# Reshaping a minibinder against a Pseudomonas prophage protein

We begin with a 65-residue minibinder, two helices and a tail, lying against a protein from the Pseudomonas prophage PssSM-01.

The target, possibly a single domain: MNTAKPQHQDYRAAMQAAAFAYLERHQAEHLADEQSLFSRAVQHLHLALDVPKSLAENLVAKAYGELRSADCRMHLDISTSTGHTAVITDPASGLTFAVPVALIVRHLIANPARRTLRQVG

The starting binder: SSERLRRIFDELFDSLYSQLSEILKKTKDPTQRSLIAGEYYAVMYILQGSFKKEGFDFEFDFDLN

Predicted structure:
Amino acid sequence: MNTAKPQHQDYRAAMQAAAFAYLERHQAEHLADEQSLFSRAVQHLHLALDVPKSLAENLVAKAYGELRSADCRMHLDISTSTGHTAVITDPASGLTFAVPVALIVRHLIANPARRTLRQVG
Amino acid sequence: SSERLRRIFDELFDSLYSQLSEILKKTKDPTQRSLIAGEYYAVMYILQGSFKKEGFDFEFDFDLN
Repeated sequence: MNTAKPQHQDYRAAMQAAAFAYLERHQAEHLADEQSLFSRAVQHLHLALDVPKSLAENLVAKAYGELRSADCRMHLDISTSTGHTAVITDPASGLTFAVPVALIVRHLIANPARRTLRQVG
Repeated sequence: SSERLRRIFDELFDSLYSQLSEILKKTKDPTQRSLIAGEYYAVMYILQGSFKKEGFDFEFDFDLN
């Protein structure tokens, strides 16, 4: 079974991996300044690896998401979720909580002050 | 069933993408836009892993521009 990717897909994957490696290597240096870390990763891809700037921004964003999701380890319980309610399990605590889907991006992504969901599970 | 999985996925994806689009309409700073997209990507990776465990694999991209 051959699922060969287009040439630009191979390039994008390689540059996303480079962004991931940069973020992972440097995240401890800037624990309180995610904007600075993000900007320097973009500069690294753009200036050192010759990635066009708008593409570098998107790939660093995607690598950032990949890194954060690996650290989070939460998962969606699809058997109890619906398109309107996401049931999420935190494996570290074993607790399960329900999050209205309409609130996920507005409250979790756009409001960084809300770092952890607390749930009765 | 795979039909239920696809329906749940479609509804989640449409809602999350719509929410992201609305937030980005109000956000002009390129670094802030990229951080917001990064958090969206984190959610999408979590969903991808969860759905993959159920036998439903998907790809995702988002165009910041």

The binder's first helix runs from the target's Ile78 toward Val105. Its second crosses the target helix bearing Ala61, Gly65 and Ser69, and its tail rests by the target's Asn58 and Lys62.

Every structure and binding effect here is predicted by computation, not measured. Each variant makes several swaps in the binder and is compared with the reference, the best design so far.

## Glutamine in place of Gly38, leucine in place of Glu54

This variant is predicted to destabilize the complex strongly. Gly38 only grazes the target's Ala61, Tyr64 and Gly65, whereas glutamine presses against the first two, perhaps crowding a close approach. Leucine meets the target's Ile78 just as glutamate does. We keep the starting design.

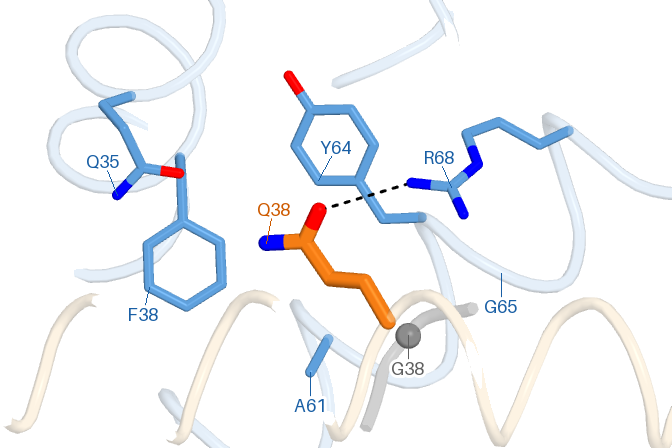
Glutamine in place of Gly38 near the target's Ala61, Tyr64 and Gly65, with the old side chain gray, the new one orange and target residues blue. Throughout, dashed lines are the polar contacts of just the one model drawn; the text follows the consensus of the predictions, so the two can differ.

## Isoleucine in place of Leu12, aspartate in place of Leu64

The result is a far poorer predicted binder. Isoleucine retains the contacts with the target's Gly83 and Val101. Aspartate, however, lets go of the target's Glu57 and Asn58, and the binder's Phe62 loses its backbone hydrogen bond to Asn58. A negative charge near Glu57 may loosen the tail.

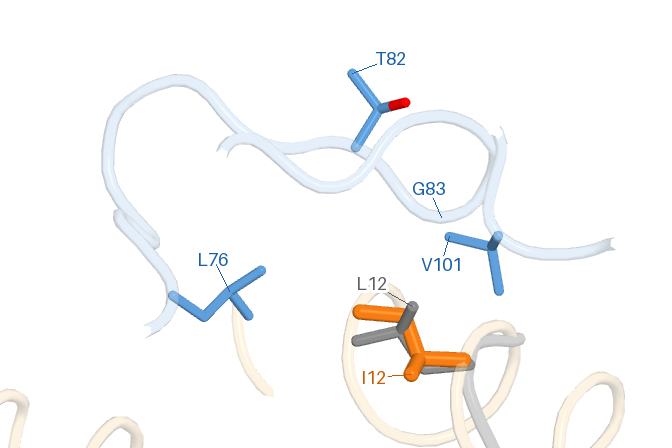
Isoleucine in place of Leu12, beside the target's Gly83 and Val101.

## Valine in place of Leu16, asparagine in place of Gly38, threonine in place of Ala42

These swaps are predicted to be very damaging. Position 16 shifts from the target's Ile104 to Val105, and asparagine leans on its Tyr64. Ala42 sits against the target's Gly65, which threonine hardly reaches. Enlarging two small residues may hold the helices apart.

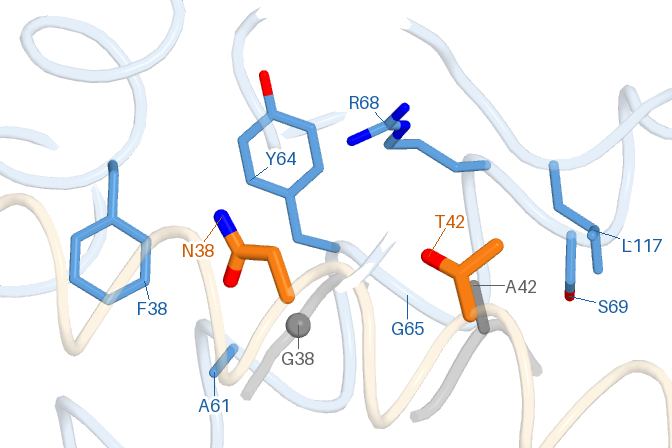
Threonine in place of Ala42 and asparagine in place of Gly38, along the target's Tyr64, Gly65 and Arg68.

## Arginine in place of Ser15, glutamate in place of Gln32, phenylalanine in place of Leu35

Here the predicted harm is large. Arginine adds a hydrogen bond to the target's His84, and glutamate settles against its Gln35. Phenylalanine gives up leucine's contact with that glutamine, keeps the target's Phe38, and reaches Glu34 and Tyr64. These mostly added contacts don't explain the decline.

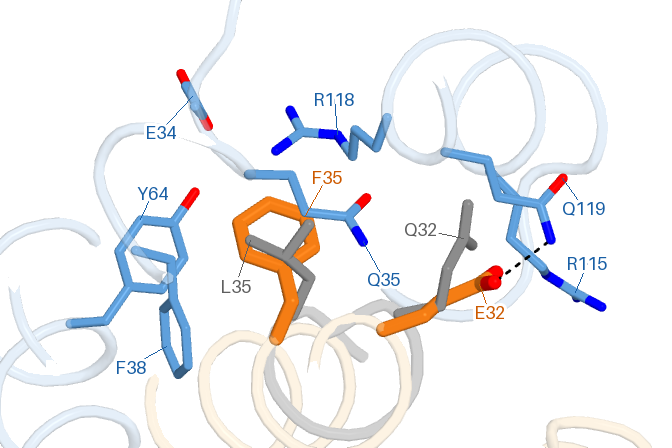
Phenylalanine in place of Leu35 and glutamate in place of Gln32, near the target's Glu34, Gln35 and Phe38.

## Leucine in place of Glu39, leucine in place of Phe51

Together they make a much poorer predicted binder. The first swap removes a like charge near the target's Glu34, but also a hydrogen bond to its Tyr64. The second keeps the target's Ile78 and loses Leu76. Those losses may outweigh the electrostatic relief.

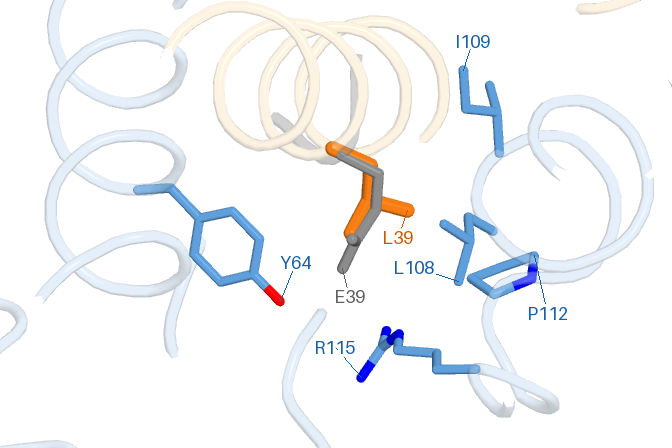
Leucine in place of Glu39, near the target's Tyr64 and Ile109.

## Threonine in place of Arg4, valine in place of Leu20, tryptophan in place of Ala42

The complex is predicted to be greatly destabilized. Arg4 hydrogen-bonds to the target backbone at Ile78, Ser79 and Ser81, while threonine makes no lasting contact. Valine meets the target's Val105 more fully. Tryptophan spreads from the target's Gly65 onto Arg68 and Ser69, possibly too much bulk for this spot.

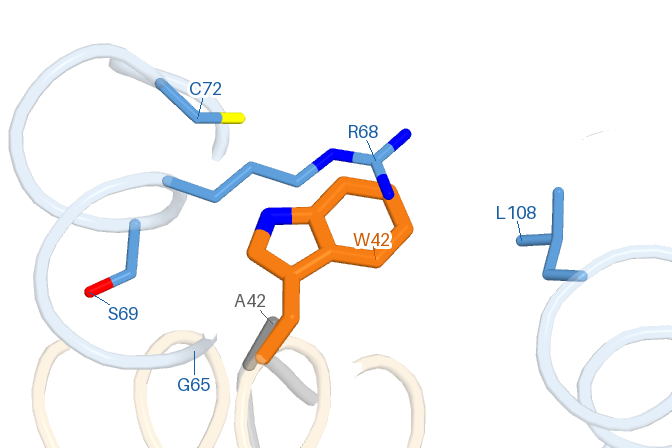
Tryptophan in place of Ala42, by the target's Gly65, Arg68 and Ser69.

## Leucine in place of Ser15, alanine in place of Ser34

This pair is predicted to be advantageous, and the variant becomes the reference. Leucine rests on the target's Val101, which serine only brushes. Alanine keeps the contact with the target's Phe38, and it favors helices. Better nonpolar packing may be responsible, since the binder's Tyr40 and Val43 also gain the target's Val105 and Ile104. Notice that Arg4 and Gln19 lose hydrogen bonds here, so those particular bonds seem dispensable.

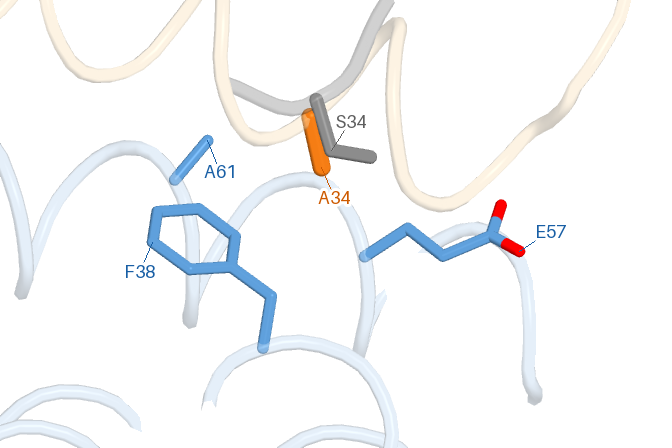
Alanine in place of Ser34, beside the target's Phe38.

## Serine in place of Thr31, threonine in place of Ile46

We get a far poorer predicted binder. Serine trades packing on the target's Gln35 and Ser39 for a hydrogen bond to Ser39. Ile46 nestles among the target's Ser69, Cys72 and Leu108, where the smaller, polar threonine scarcely makes contact. That probably leaves a hollow underfilled.

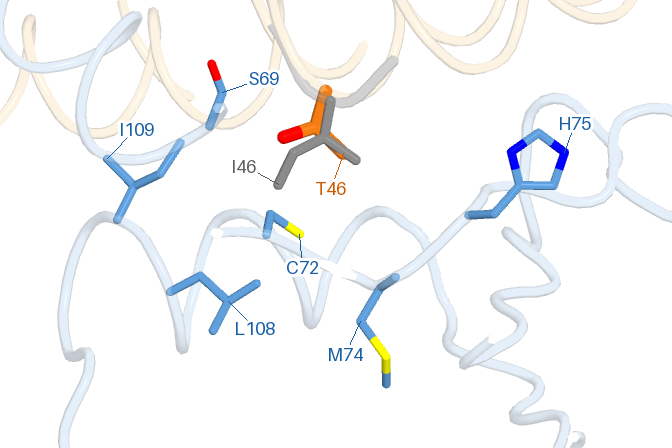
Threonine in place of Ile46, among the target's Ser69, Cys72 and Leu108.

## Leucine in place of Ile8, aspartate in place of Ile36

These swaps are predicted to stabilize the complex, and we carry both forward. Leucine reaches the target's Thr82, whereas isoleucine only skims Ile78 and Ser81. Position 36 has no stable target contact before or after. A better fit, the removal of a possibly exposed greasy side chain, or both could account for the gain.

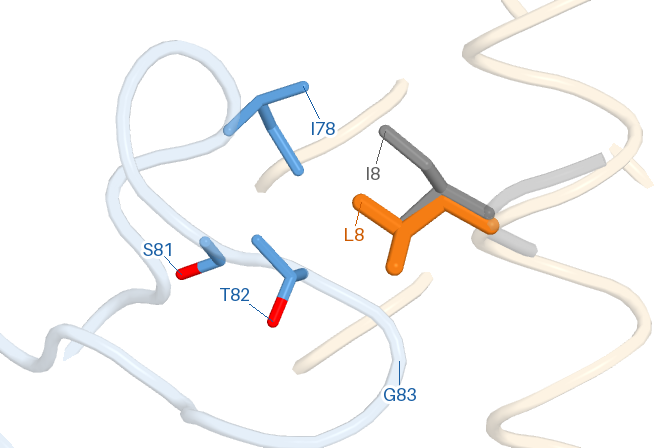
Leucine in place of Ile8, near the target's Ser81 and Thr82.

## Phenylalanine in place of Leu35, isoleucine in place of Leu64

This combination is predicted to be harmful. Phenylalanine keeps the target's Phe38 but exchanges Glu34 and Gln35 for Tyr64 and Arg114. Isoleucine touches the target's Asn58, as leucine does. Both variants with this ring fall behind and lose the Gln35 contact, hinting that leucine fits better.

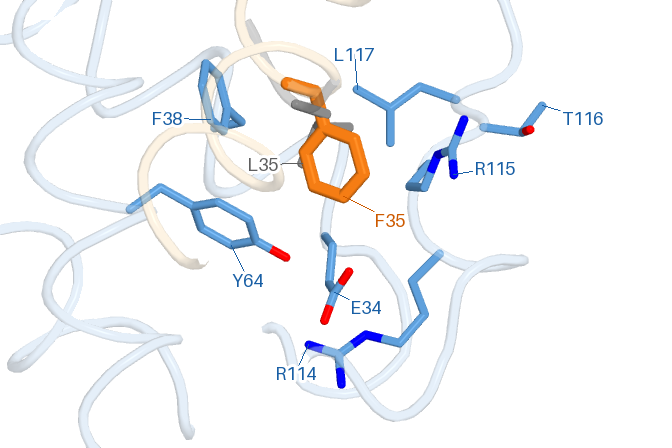
Phenylalanine in place of Leu35, near the target's Phe38, Tyr64 and Arg114.

## Tyrosine in place of Ile46, leucine in place of Ser50

The variant is a much poorer predicted binder, with no reliable placement on the target, so its contacts cannot be read. In the reference, Ile46 fills the hollow by the target's Cys72, and Ser50 hydrogen-bonds to the backbone of its Leu76. Leucine cannot make that side-chain bond, and both replacements may be too big.

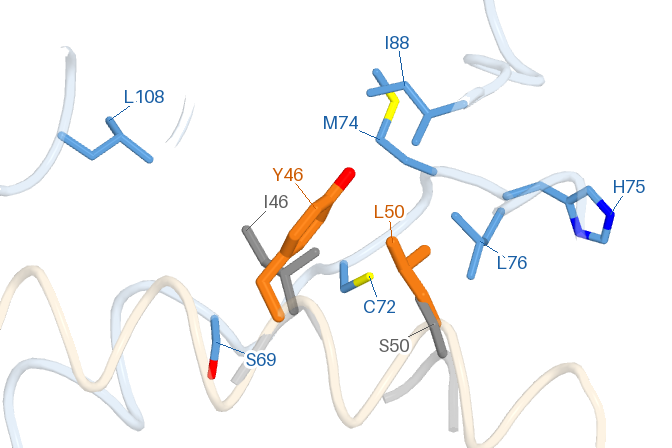
Tyrosine in place of Ile46 and leucine in place of Ser50, with the target's Ser69, Cys72 and Leu76.

## Isoleucine in place of Tyr40, valine in place of Phe51

The predicted damage is severe, and the binding arrangement is uncertain. In the reference, Tyr40 lies on the target's Val105 and Phe51 on its Ile78. Shorter, beta-branched side chains may fail to reach these nonpolar partners or may suit the helix less well.

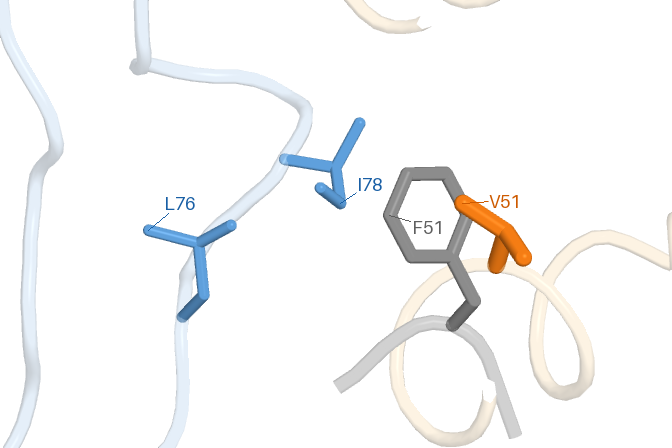
Valine in place of Phe51, with the target's Leu76 and Ile78.

## Phenylalanine in place of Gln19, histidine in place of Leu64

This variant is predicted to destabilize the complex considerably. Phenylalanine lies against the target's Ala102 but cannot reproduce glutamine's hydrogen bond to its backbone. Histidine drifts from the target's Asn58, and the binder's Phe62 loses its bond there. As with aspartate, a polar residue at position 64 seems to unsettle the tail.

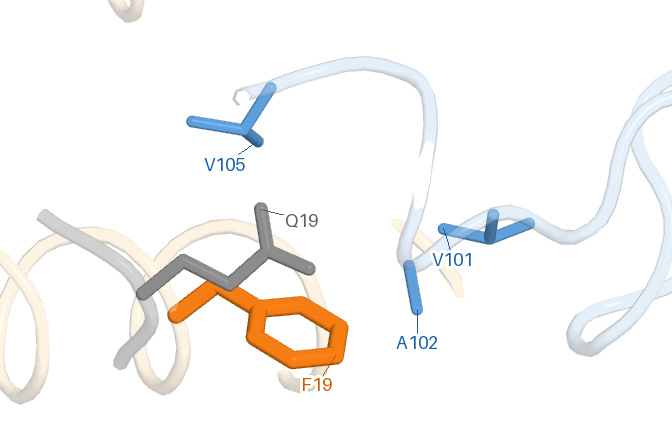
Phenylalanine in place of Gln19, by the target's Val101, Ala102 and Val105.

## Isoleucine in place of Tyr41, valine in place of Ser50

The pair is predicted to be highly damaging, and no trustworthy pose emerges. In the reference, Tyr41 covers the target's Ala61 and Lys62 and hydrogen-bonds to Asn58, while Ser50 bonds to the target's Leu76 backbone. Each swap removes a hydroxyl, and either loss could matter.

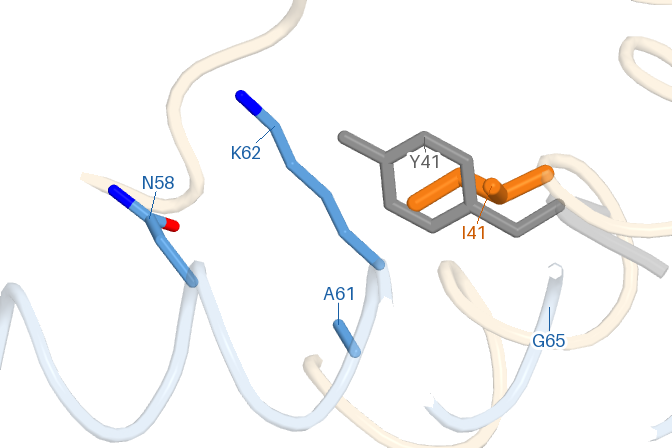
Isoleucine in place of Tyr41, with the target's Asn58, Ala61 and Lys62.

## Serine in place of Leu15, tyrosine in place of Asp61, isoleucine in place of Leu64

Here we have a better predicted binder, which takes over as the reference. Tyrosine gives up aspartate's salt bridge to the target's Arg12, instead lying against Arg12, Asn58 and Lys62 and hydrogen-bonding to Asn58. Isoleucine stays on that asparagine, while the restored serine surrenders most of leucine's contact with the target's Val101 and Ala102. The ring is a plausible contributor, though no variant tests it alone.

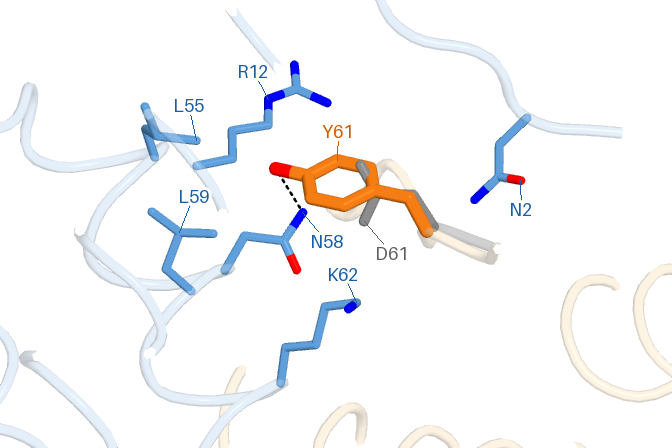
Tyrosine in place of Asp61, among the target's Arg12, Asn58 and Lys62.

## Methionine in place of Leu5, asparagine in place of Gln19, alanine in place of Ser50

These swaps are predicted to be harmful. Methionine preserves the contact with the target's Ile78. The shorter asparagine loses glutamine's bond to the target's Val101 backbone, and alanine, though it touches Leu76 and Ile78, loses serine's bond to Leu76. The missing hydrogen bonds may be the cost.

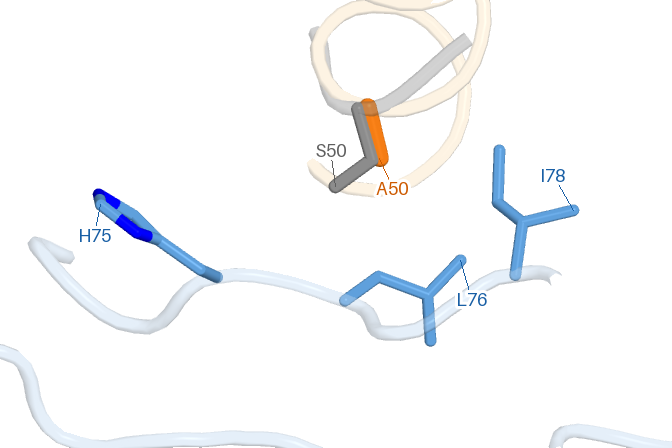
Alanine in place of Ser50, beside the target's Leu76 and Ile78.

## The resulting design

The best design carries Leu8, Ala34, Asp36, Tyr61 and Ile64, with position 15 back to serine. It is a far better predicted binder than the start, and its interface is modelled with confidence.

Its sequence: SSERLRRLFDELFDSLYSQLSEILKKTKDPTQRALDAGEYYAVMYILQGSFKKEGFDFEFYFDIN

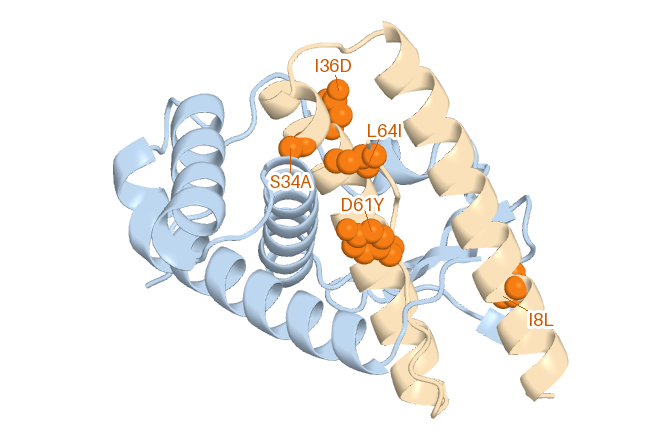
The whole final complex, with the target pale blue, the binder pale orange and side chains that differ from the start as orange spheres.

## What this target wants

Because the swaps come in groups, these preferences are inferences. Along the second helix, the predictions favor small residues, Gly38 and Ala42, facing the target's Ala61 to Gly65, and a mid-sized nonpolar Ile46 by its Cys72. They favor Ala34 and Leu35 against the target's Phe38, and aromatic rings at binder positions 40, 41 and 51.

They also favor side chains that bond to the target's backbone: Ser50 to Leu76, and Gln19 to Val101 or Ala102. In the first helix, Leu8 and Leu12 supply nonpolar contact around the target's Thr82 and Gly83. In the tail, Tyr61 and an aliphatic residue at 64 suit the surface around the target's Asn58.

The predictions argue against added bulk at binder positions 35, 38 and 42, a smaller residue at 51, a much larger or more polar one at 46, losing the hydroxyl at 50, and a polar side chain at 64.